User: The target is hydrogenase maturation factor HypA from Actinomycetes.

Target sequence: MHELSICRAIIGIVTDHAGHGAVRSVNVRVGAMRQIVPDTLVYCWSLVTEGSELRGAQLCVEQVPATIRCRVCGQEHVLDAPIMLCPACDSADVTLVSGDEFLVTSLELEEV

Starting minibinder: QQFSPLERAFYKKVEETAEELAEESEEAAEEAKEIADRFLEAFRRFPSFDSTDERMMEVALELFDEEAEEIKEEINQ

Here is the predicted structure of the unmutated complex.
């Protein structure tokens, strides 16, 4: 399951950055081309972190729309589905401008 | 009281796993059921009403299988 692997990667990143500090929340940006359902990722996070130092930390997910540039028509298009085709001219000669992101953007630590 | 189709499928897997574990340890079978109850309790905190519920149950099943394997490994020590 893709969500479990992503959660474990996020845990590794957070642990590396937070050290022994208690984490209140984790903010991530995930591109639409990753085909991740944000609520499912949050559910997975709650299960995986239950027995760790991250227990109770919230995962906040920002989904980034997929945008392509068509080399044939020269336009940028926001995709409704993860299909690398120009919606205007049906060309496959496109490049991805955004929507493949996976990034932990910030942590909120507990005050002590 | 009837469980949803998703909850029923999840509990069917849990029951099968618990029966297998009970051949070795009744305590291990109870541990697996307690884990499953935690997963369903967490599931009910999410106000989702579409195909997201199905995917959440798939995550629960996959993670439950991993937890059950860890319990099985502990028995074999």

Expert: All the structures and binding effects discussed here are computed, not measured.

User: The binder's Ala42, in helix 2, rests against the target's Tyr43. Would mutating alanine 42 to arginine be expected to raise or lower binding?

Expert: Raise it, most likely. Arg42 keeps that contact, reaches the target's Ser46 and Leu47, and forms a salt bridge with its Glu50. The longer side chain probably covers surface that alanine cannot reach. This becomes the best design so far.

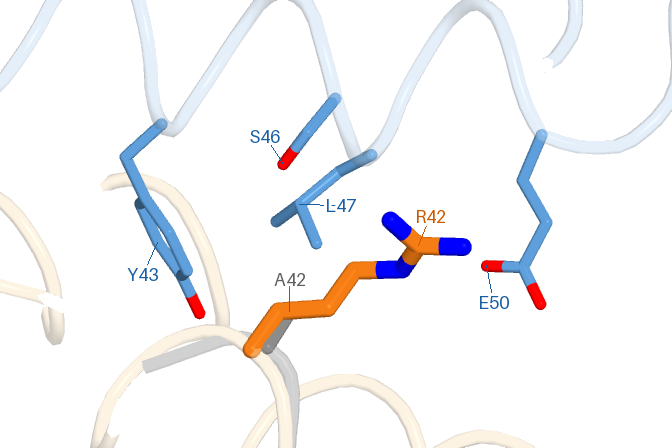
Alanine 42 to arginine beside the target's Tyr43, Ser46, Leu47 and Glu50, with the old side chain gray, the new one orange and target residues blue. Only one of the repeated predictions is pictured each time, with dashes for its possible hydrogen bonds; the discussion ignores those that don't recur across predictions.

User: In the same helix, Phe39 lies against the target's Leu47 and has a backbone hydrogen bond with its Tyr43. After phenylalanine 39 to arginine, does the binder bind more or less avidly?

Expert: Much less avidly, the predictions suggest. No reliable bound arrangement emerges. A flexible, charged side chain is probably a poor substitute for a ring against leucine.

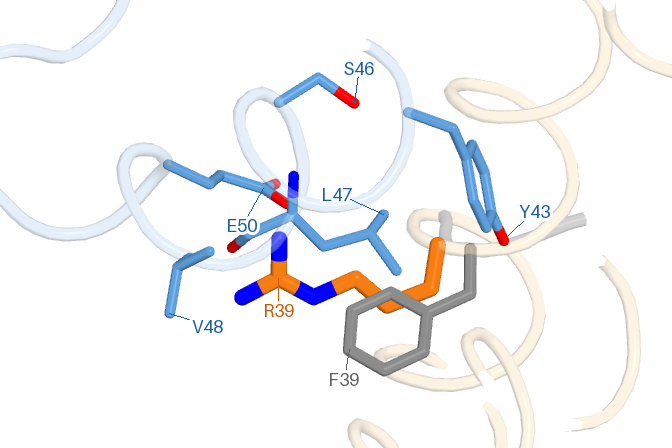
Phenylalanine 39 to arginine, overlaid on the earlier pose, near the target's Tyr43, Leu47 and Glu50.

User: The binder's loop residue Phe46 touches the target's Asp39, Val42 and Tyr43. Does phenylalanine 46 to tyrosine improve complementarity?

Expert: No, predicted binding worsens. The variant cannot be placed with confidence, so I can only infer that the added hydroxyl suits this partly nonpolar patch poorly.

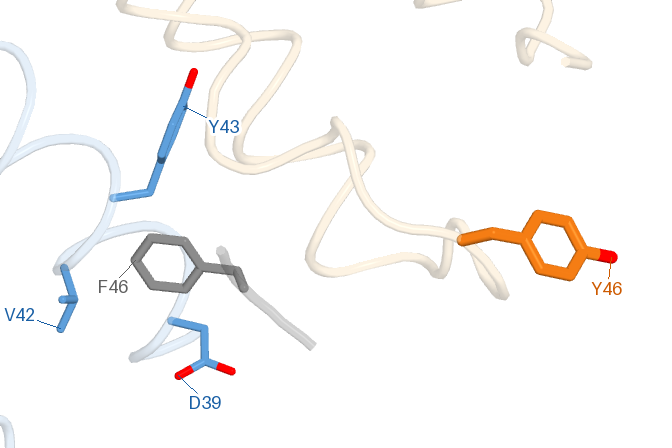
Phenylalanine 46 to tyrosine, overlaid on the earlier pose, with the target's Asp39, Val42 and Tyr43.

User: Back to the binder's Phe39, beside the target's Tyr43 and Leu47. Weaker or stronger with phenylalanine 39 to methionine?

Expert: Much weaker, by prediction, and the binding pose is uncertain. Methionine is nonpolar yet fares badly like arginine, which suggests that the ring's shape matters. Phe39 stays.

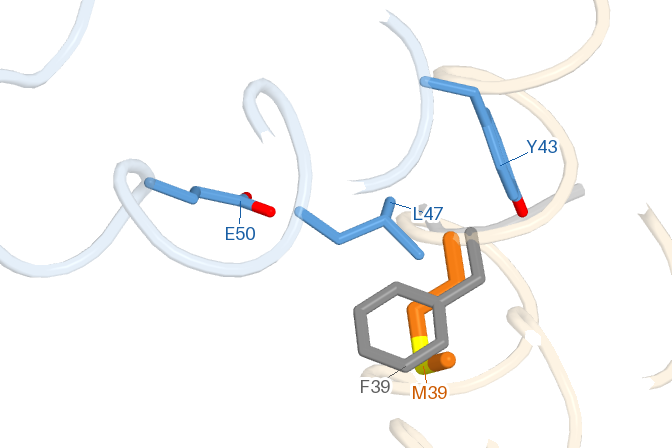
Phenylalanine 39 to methionine, overlaid on the earlier pose, near the target's Tyr43, Leu47 and Glu50.

User: In helix 3, Thr52 grazes the target's Val37, Asp39 and Thr40, while Arg55 touches its Met1 and Thr40 and forms a salt bridge with Glu3. Would threonine 52 to leucine plus arginine 55 to histidine raise or lower binding?

Expert: Most likely lower it sharply. There is no trustworthy model of the complex. Histidine, shorter and mostly neutral, probably cannot keep the salt bridge, though the leucine may also contribute.

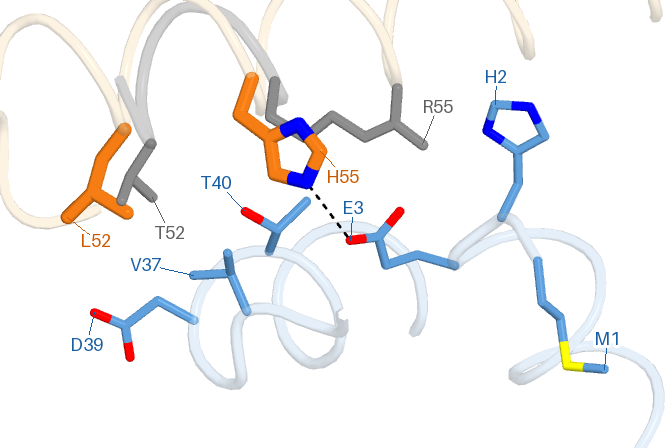
Threonine 52 to leucine and arginine 55 to histidine, near the target's Met1, Glu3, Val37, Asp39 and Thr40.

User: Arg55 pairs with the target's Glu3, and the binder's Val59 meets the target's Met1 and Cys44. Is binding more or less avid after arginine 55 to methionine with valine 59 to methionine?

Expert: Far less avid, as computed, with no dependable pose. Losing the positive charge is a plausible cause, but so is losing valine's compact, branched shape.

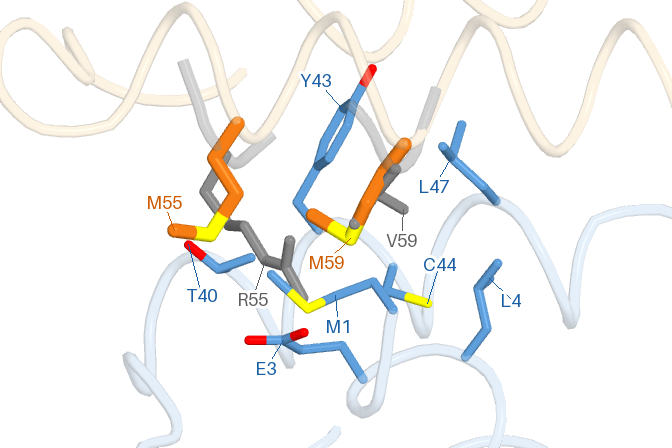
Arginine 55 to methionine and valine 59 to methionine, around the target's Met1, Glu3, Thr40 and Cys44.

User: The binder's Phe49, in the loop, only brushes the target's Asp39. Does phenylalanine 49 to isoleucine improve the fit?

Expert: Predicted binding does improve. Ile49 makes no persistent contact with the target, so the contacts don't explain the gain. The mutation joins Arg42 in the best design so far.

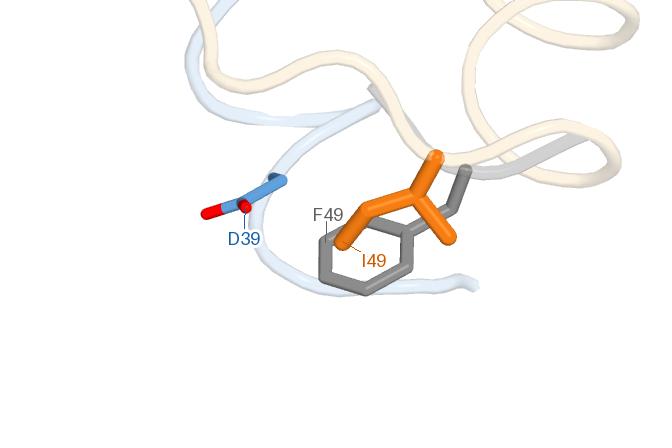
Phenylalanine 49 to isoleucine, with the target's Asp39.

User: In that design, Phe46 sits against the target's Val42 and Tyr43. Weaker or stronger with phenylalanine 46 to tyrosine here?

Expert: Much weaker, according to the prediction. Tyr46 touches the same residues, so no lost contact accounts for it. The hydroxyl may give up water without finding a partner.

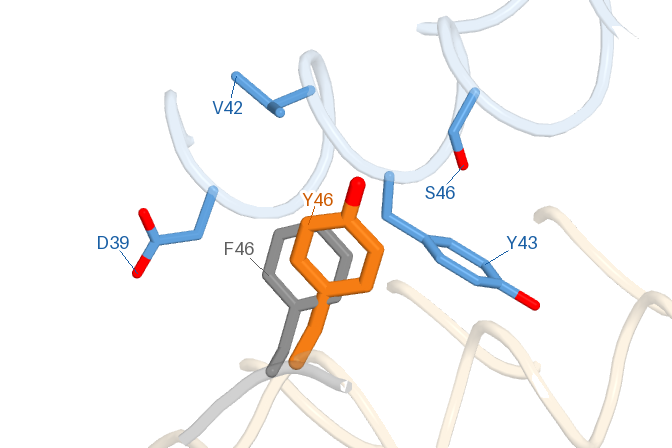
Phenylalanine 46 to tyrosine beside the target's Asp39, Val42, Tyr43 and Ser46.

User: Next to Arg55 and its bridge to the target's Glu3, the binder's Met56 covers the target's Asp39, Thr40 and Tyr43. Would arginine 55 to lysine with methionine 56 to glutamate raise or lower binding?

Expert: It is expected to lower it greatly, and the complex is poorly defined. Lysine keeps the charge but lacks arginine's broad hydrogen-bonding tip, while glutamate would bring a negative charge close to the target's Asp39. Either could be responsible.

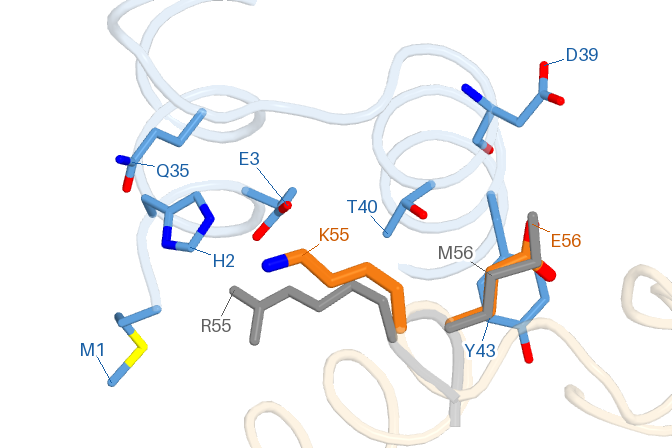
Arginine 55 to lysine and methionine 56 to glutamate, near the target's Glu3, Asp39, Thr40 and Tyr43.

User: Further along helix 3, Glu62 touches the target's Leu4, and Glu66 forms a salt bridge with its Arg8. More or less avid after glutamate 62 to leucine and glutamate 66 to glutamine?

Expert: Less avid, the modelling indicates. Leu62 only skims the target's Met1, and Gln66 its Arg8. New contacts elsewhere, including a hydrogen bond from the binder's Arg42 to the target's Ser46 backbone, apparently don't offset losing the salt bridge and the Leu4 contact.

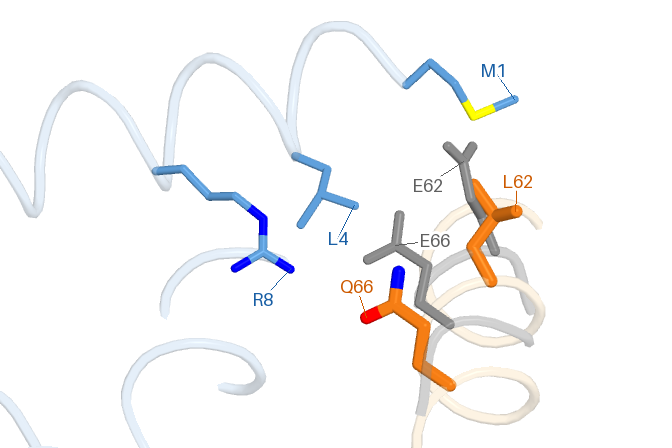
Glutamate 62 to leucine and glutamate 66 to glutamine, with the target's Met1, Leu4 and Arg8.

User: The binder's Val59 contacts the target's Met1 and Cys44, while Glu67, in the same helix, has no regular partner on the target. Does valine 59 to isoleucine with glutamate 67 to lysine improve complementarity?

Expert: Yes, computed binding improves. Ile59 keeps valine's contacts and adds the target's Glu3 and Thr40, and the binder's Arg38 now meets the target's Glu50. Lys67 has no lasting contact. Isoleucine probably fills the space better while staying branched, although the charge reversal could help too. Both mutations are carried forward.

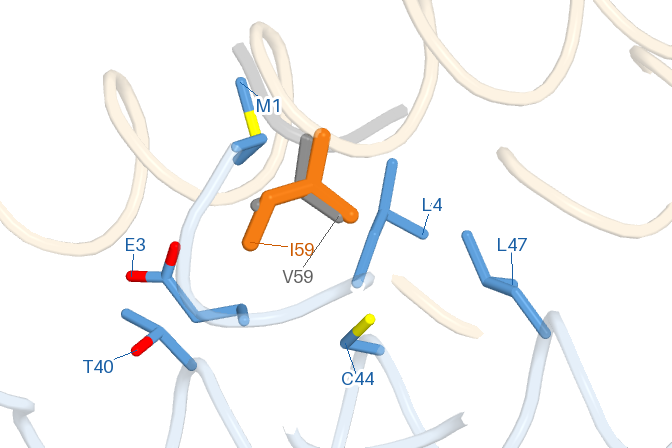
Valine 59 to isoleucine among the target's Met1, Glu3, Thr40 and Cys44.

User: The binder's Phe39 adjoins the target's Tyr43 and Leu47, and Leu63 in helix 3 touches the target's Leu4, Leu47 and Val48. Weaker or stronger with phenylalanine 39 to leucine and leucine 63 to valine?

Expert: Predicted to be much weaker. Val63 keeps the same partners. Leu39 touches the target's Leu47 and Glu50 but loses the backbone hydrogen bond with Tyr43, and contacts shift at the binder's Arg42, Arg55 and Met56. Given the other results at position 39, losing the ring is the likelier cause.

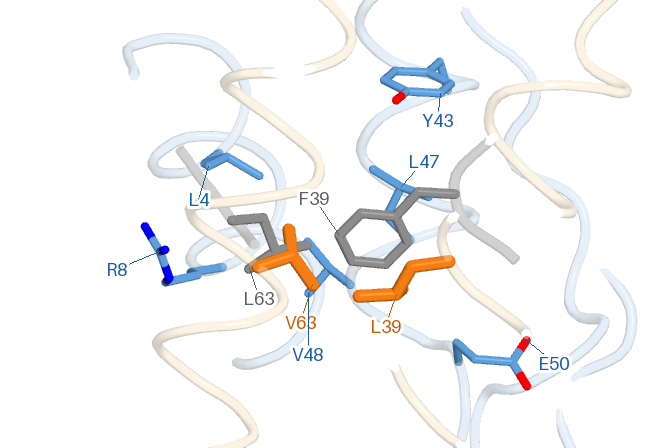
Phenylalanine 39 to leucine and leucine 63 to valine, near the target's Leu4, Tyr43, Leu47, Val48 and Glu50.

User: The binder's Arg42 spans the target's Tyr43 and Leu47 and pairs with its Glu50, while Phe46 covers its Asp39, Val42 and Tyr43. Would arginine 42 to lysine with phenylalanine 46 to proline raise or lower binding?

Expert: Lower it substantially, the predictions say. Lys42 preserves arginine's contacts, salt bridge included, whereas Pro46 loses steady contact with the target. That points toward the missing ring, though neither mutation is tried alone.

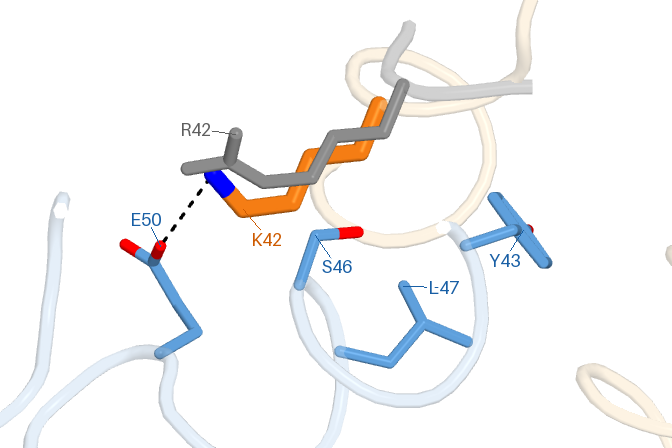
Arginine 42 to lysine beside the target's Tyr43, Ser46, Leu47 and Glu50.

User: Pro47, in the binder's loop, lightly touches the target's Asp39. More or less avid after proline 47 to arginine?

Expert: Far less avid, as modelled. Arg47 forms no stable contact, even with that aspartate. The binder's Phe46 also loses the target's Asp39, and Arg42 loses its Tyr43. Proline's rigidity may hold the loop in position.

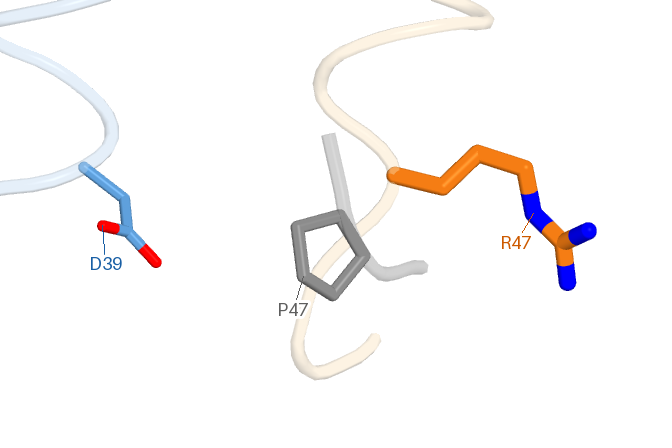
Proline 47 to arginine, with the target's Asp39.

User: With Ile59 and Lys67 in place, the binder's Phe46 touches the target's Asp39, Val42 and Tyr43. Does phenylalanine 46 to tyrosine improve complementarity in this setting?

Expert: No, binding is predicted to worsen. Tyr46 keeps the target's Val42 and Tyr43 but not Asp39. The binder's Arg38 also parts from the target's Glu50, and Leu63 from its Leu4. The hydroxyl seems unwelcome in every background tried.

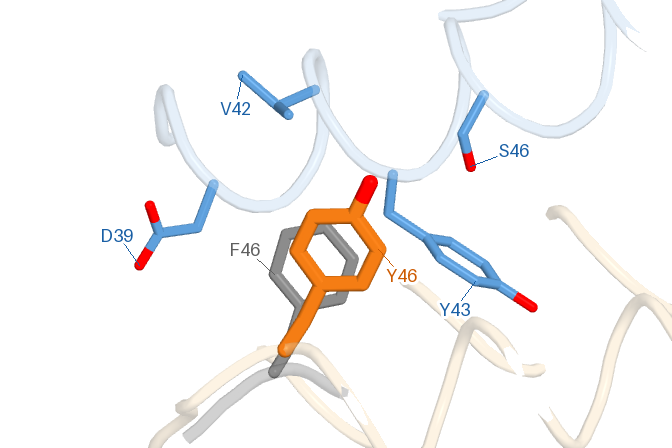
Phenylalanine 46 to tyrosine near the target's Asp39, Val42, Tyr43 and Ser46.

User: Arg38, in helix 2, forms a salt bridge with the target's Glu50, and the binder's Leu63 touches the target's Leu4, Leu47 and Val48. Weaker or stronger with arginine 38 to tyrosine and leucine 63 to valine?

Expert: Stronger, by prediction. Tyr38 lies against the target's Glu50 and hydrogen bonds to its Ser46 backbone, while Val63 keeps Leu47 and Val48 but loses Leu4. The binder's Lys67 gains a hydrogen bond to the Glu50 backbone. These bonds may outweigh the salt bridges to Glu50 lost at positions 38 and 42, though neither mutation can be credited alone. This is now the best design so far.

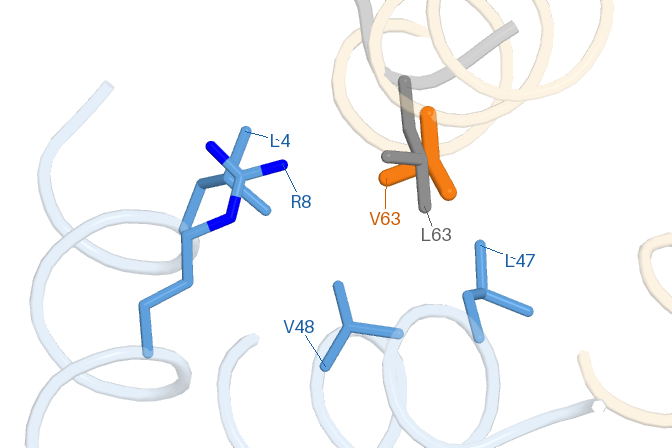
Leucine 63 to valine among the target's Leu4, Arg8, Leu47 and Val48.

User: In helix 3, Met57 grazes the target's Tyr43, and Glu62 lies against its Met1 and Leu4. Would methionine 57 to serine with glutamate 62 to alanine raise or lower binding?

Expert: A large drop is expected. Ser57 has no consistent target contact and Ala62 retains only Met1, although Ile59 gains the target's Tyr43. The smaller side chains probably cover too little surface, and serine may also destabilize the helix.

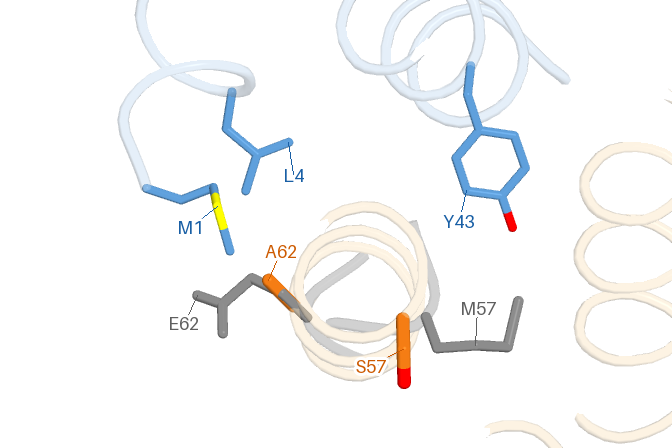
Methionine 57 to serine and glutamate 62 to alanine, with the target's Met1, Leu4 and Tyr43.

User: The binder's Ile59 nestles among the target's Met1, Glu3, Thr40 and Cys44. More or less avid after isoleucine 59 to arginine?

Expert: Much less avid, the computation suggests, with no convincing bound position. Despite the nearby Glu3, arginine is probably too long and polar for this space.

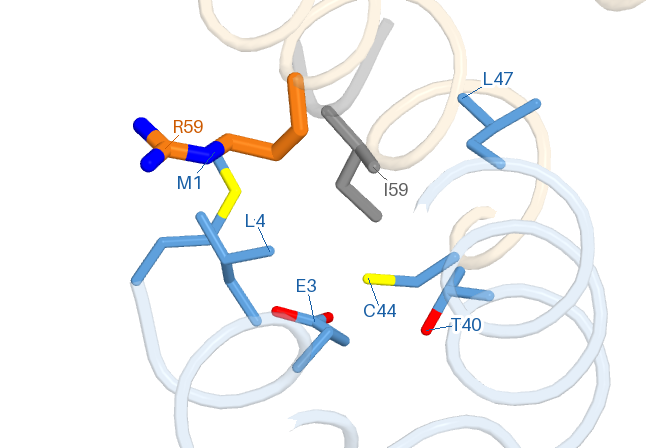
Isoleucine 59 to arginine, overlaid on the earlier pose, among the target's Met1, Glu3, Thr40 and Cys44.

User: The binder's Glu66 forms a salt bridge with the target's Arg8. Does glutamate 66 to tyrosine improve complementarity?

Expert: No, predicted binding worsens greatly. Tyr66 leans on Arg8 without pairing with its charge. Other contacts rearrange, and the binder's Tyr38 and Phe39 lose their hydrogen bonds with the target. Together with the glutamine variant, this suggests that a negative charge matters here.

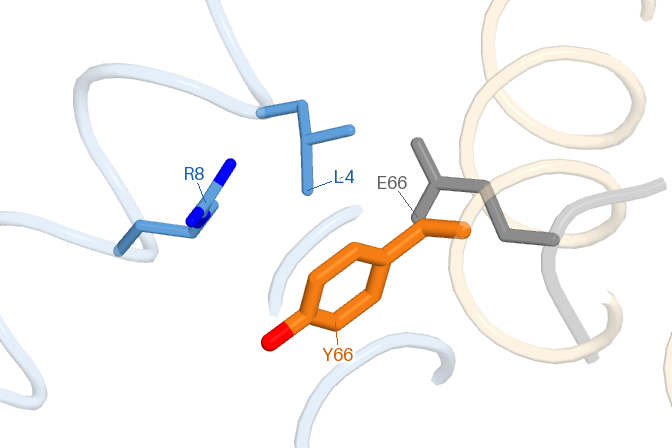
Glutamate 66 to tyrosine beside the target's Leu4 and Arg8.

User: Which design is best overall, and what does this target want from a binder?

Expert: The best combines arginine 38 to tyrosine, alanine 42 to arginine, phenylalanine 49 to isoleucine, valine 59 to isoleucine, leucine 63 to valine and glutamate 67 to lysine. It is predicted to bind far better than the starting design, with a confidently modelled interface.

Final sequence: QQFSPLERAFYKKVEETAEELAEESEEAAEEAKEIADYFLERFRRFPSIDSTDERMMEIALEVFDEKAEEIKEEINQ

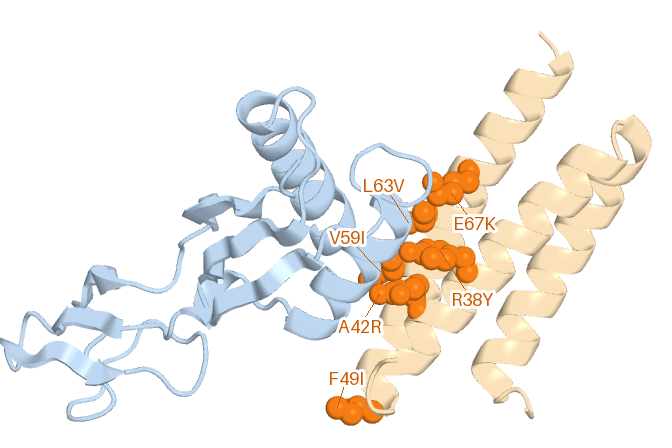
The whole final complex, with the target pale blue, the binder pale orange and the side chains that differ from the start as orange spheres.

The predictions favor a largely nonpolar center around the target's Tyr43 and Leu47, supplied by the binder's Phe39, Phe43, Phe46, Met56, Ala60 and Val63, with the long Arg42 alongside. Position 59 appears to suit a branched, nonpolar side chain against the target's Met1, Thr40 and Cys44.

At the edges, they favor the binder's Arg55 facing the target's Glu3, Glu66 facing its Arg8, and Glu62 lying along its Met1 and Leu4. Tyr38 and Lys67 add hydrogen bonds to the target's backbone at Ser46 and Glu50, respectively, though each arrives alongside another mutation. In the loop, Pro47 and Ile49 are preferred despite little or no direct contact.

The predictions argue against replacing the binder's Phe39 or Phe46, even with tyrosine at 46, and against arginine at 47 or 59. Removing the charge at 66 also looks unfavorable, as does changing 55 or 62, although those two are only tested in paired mutations.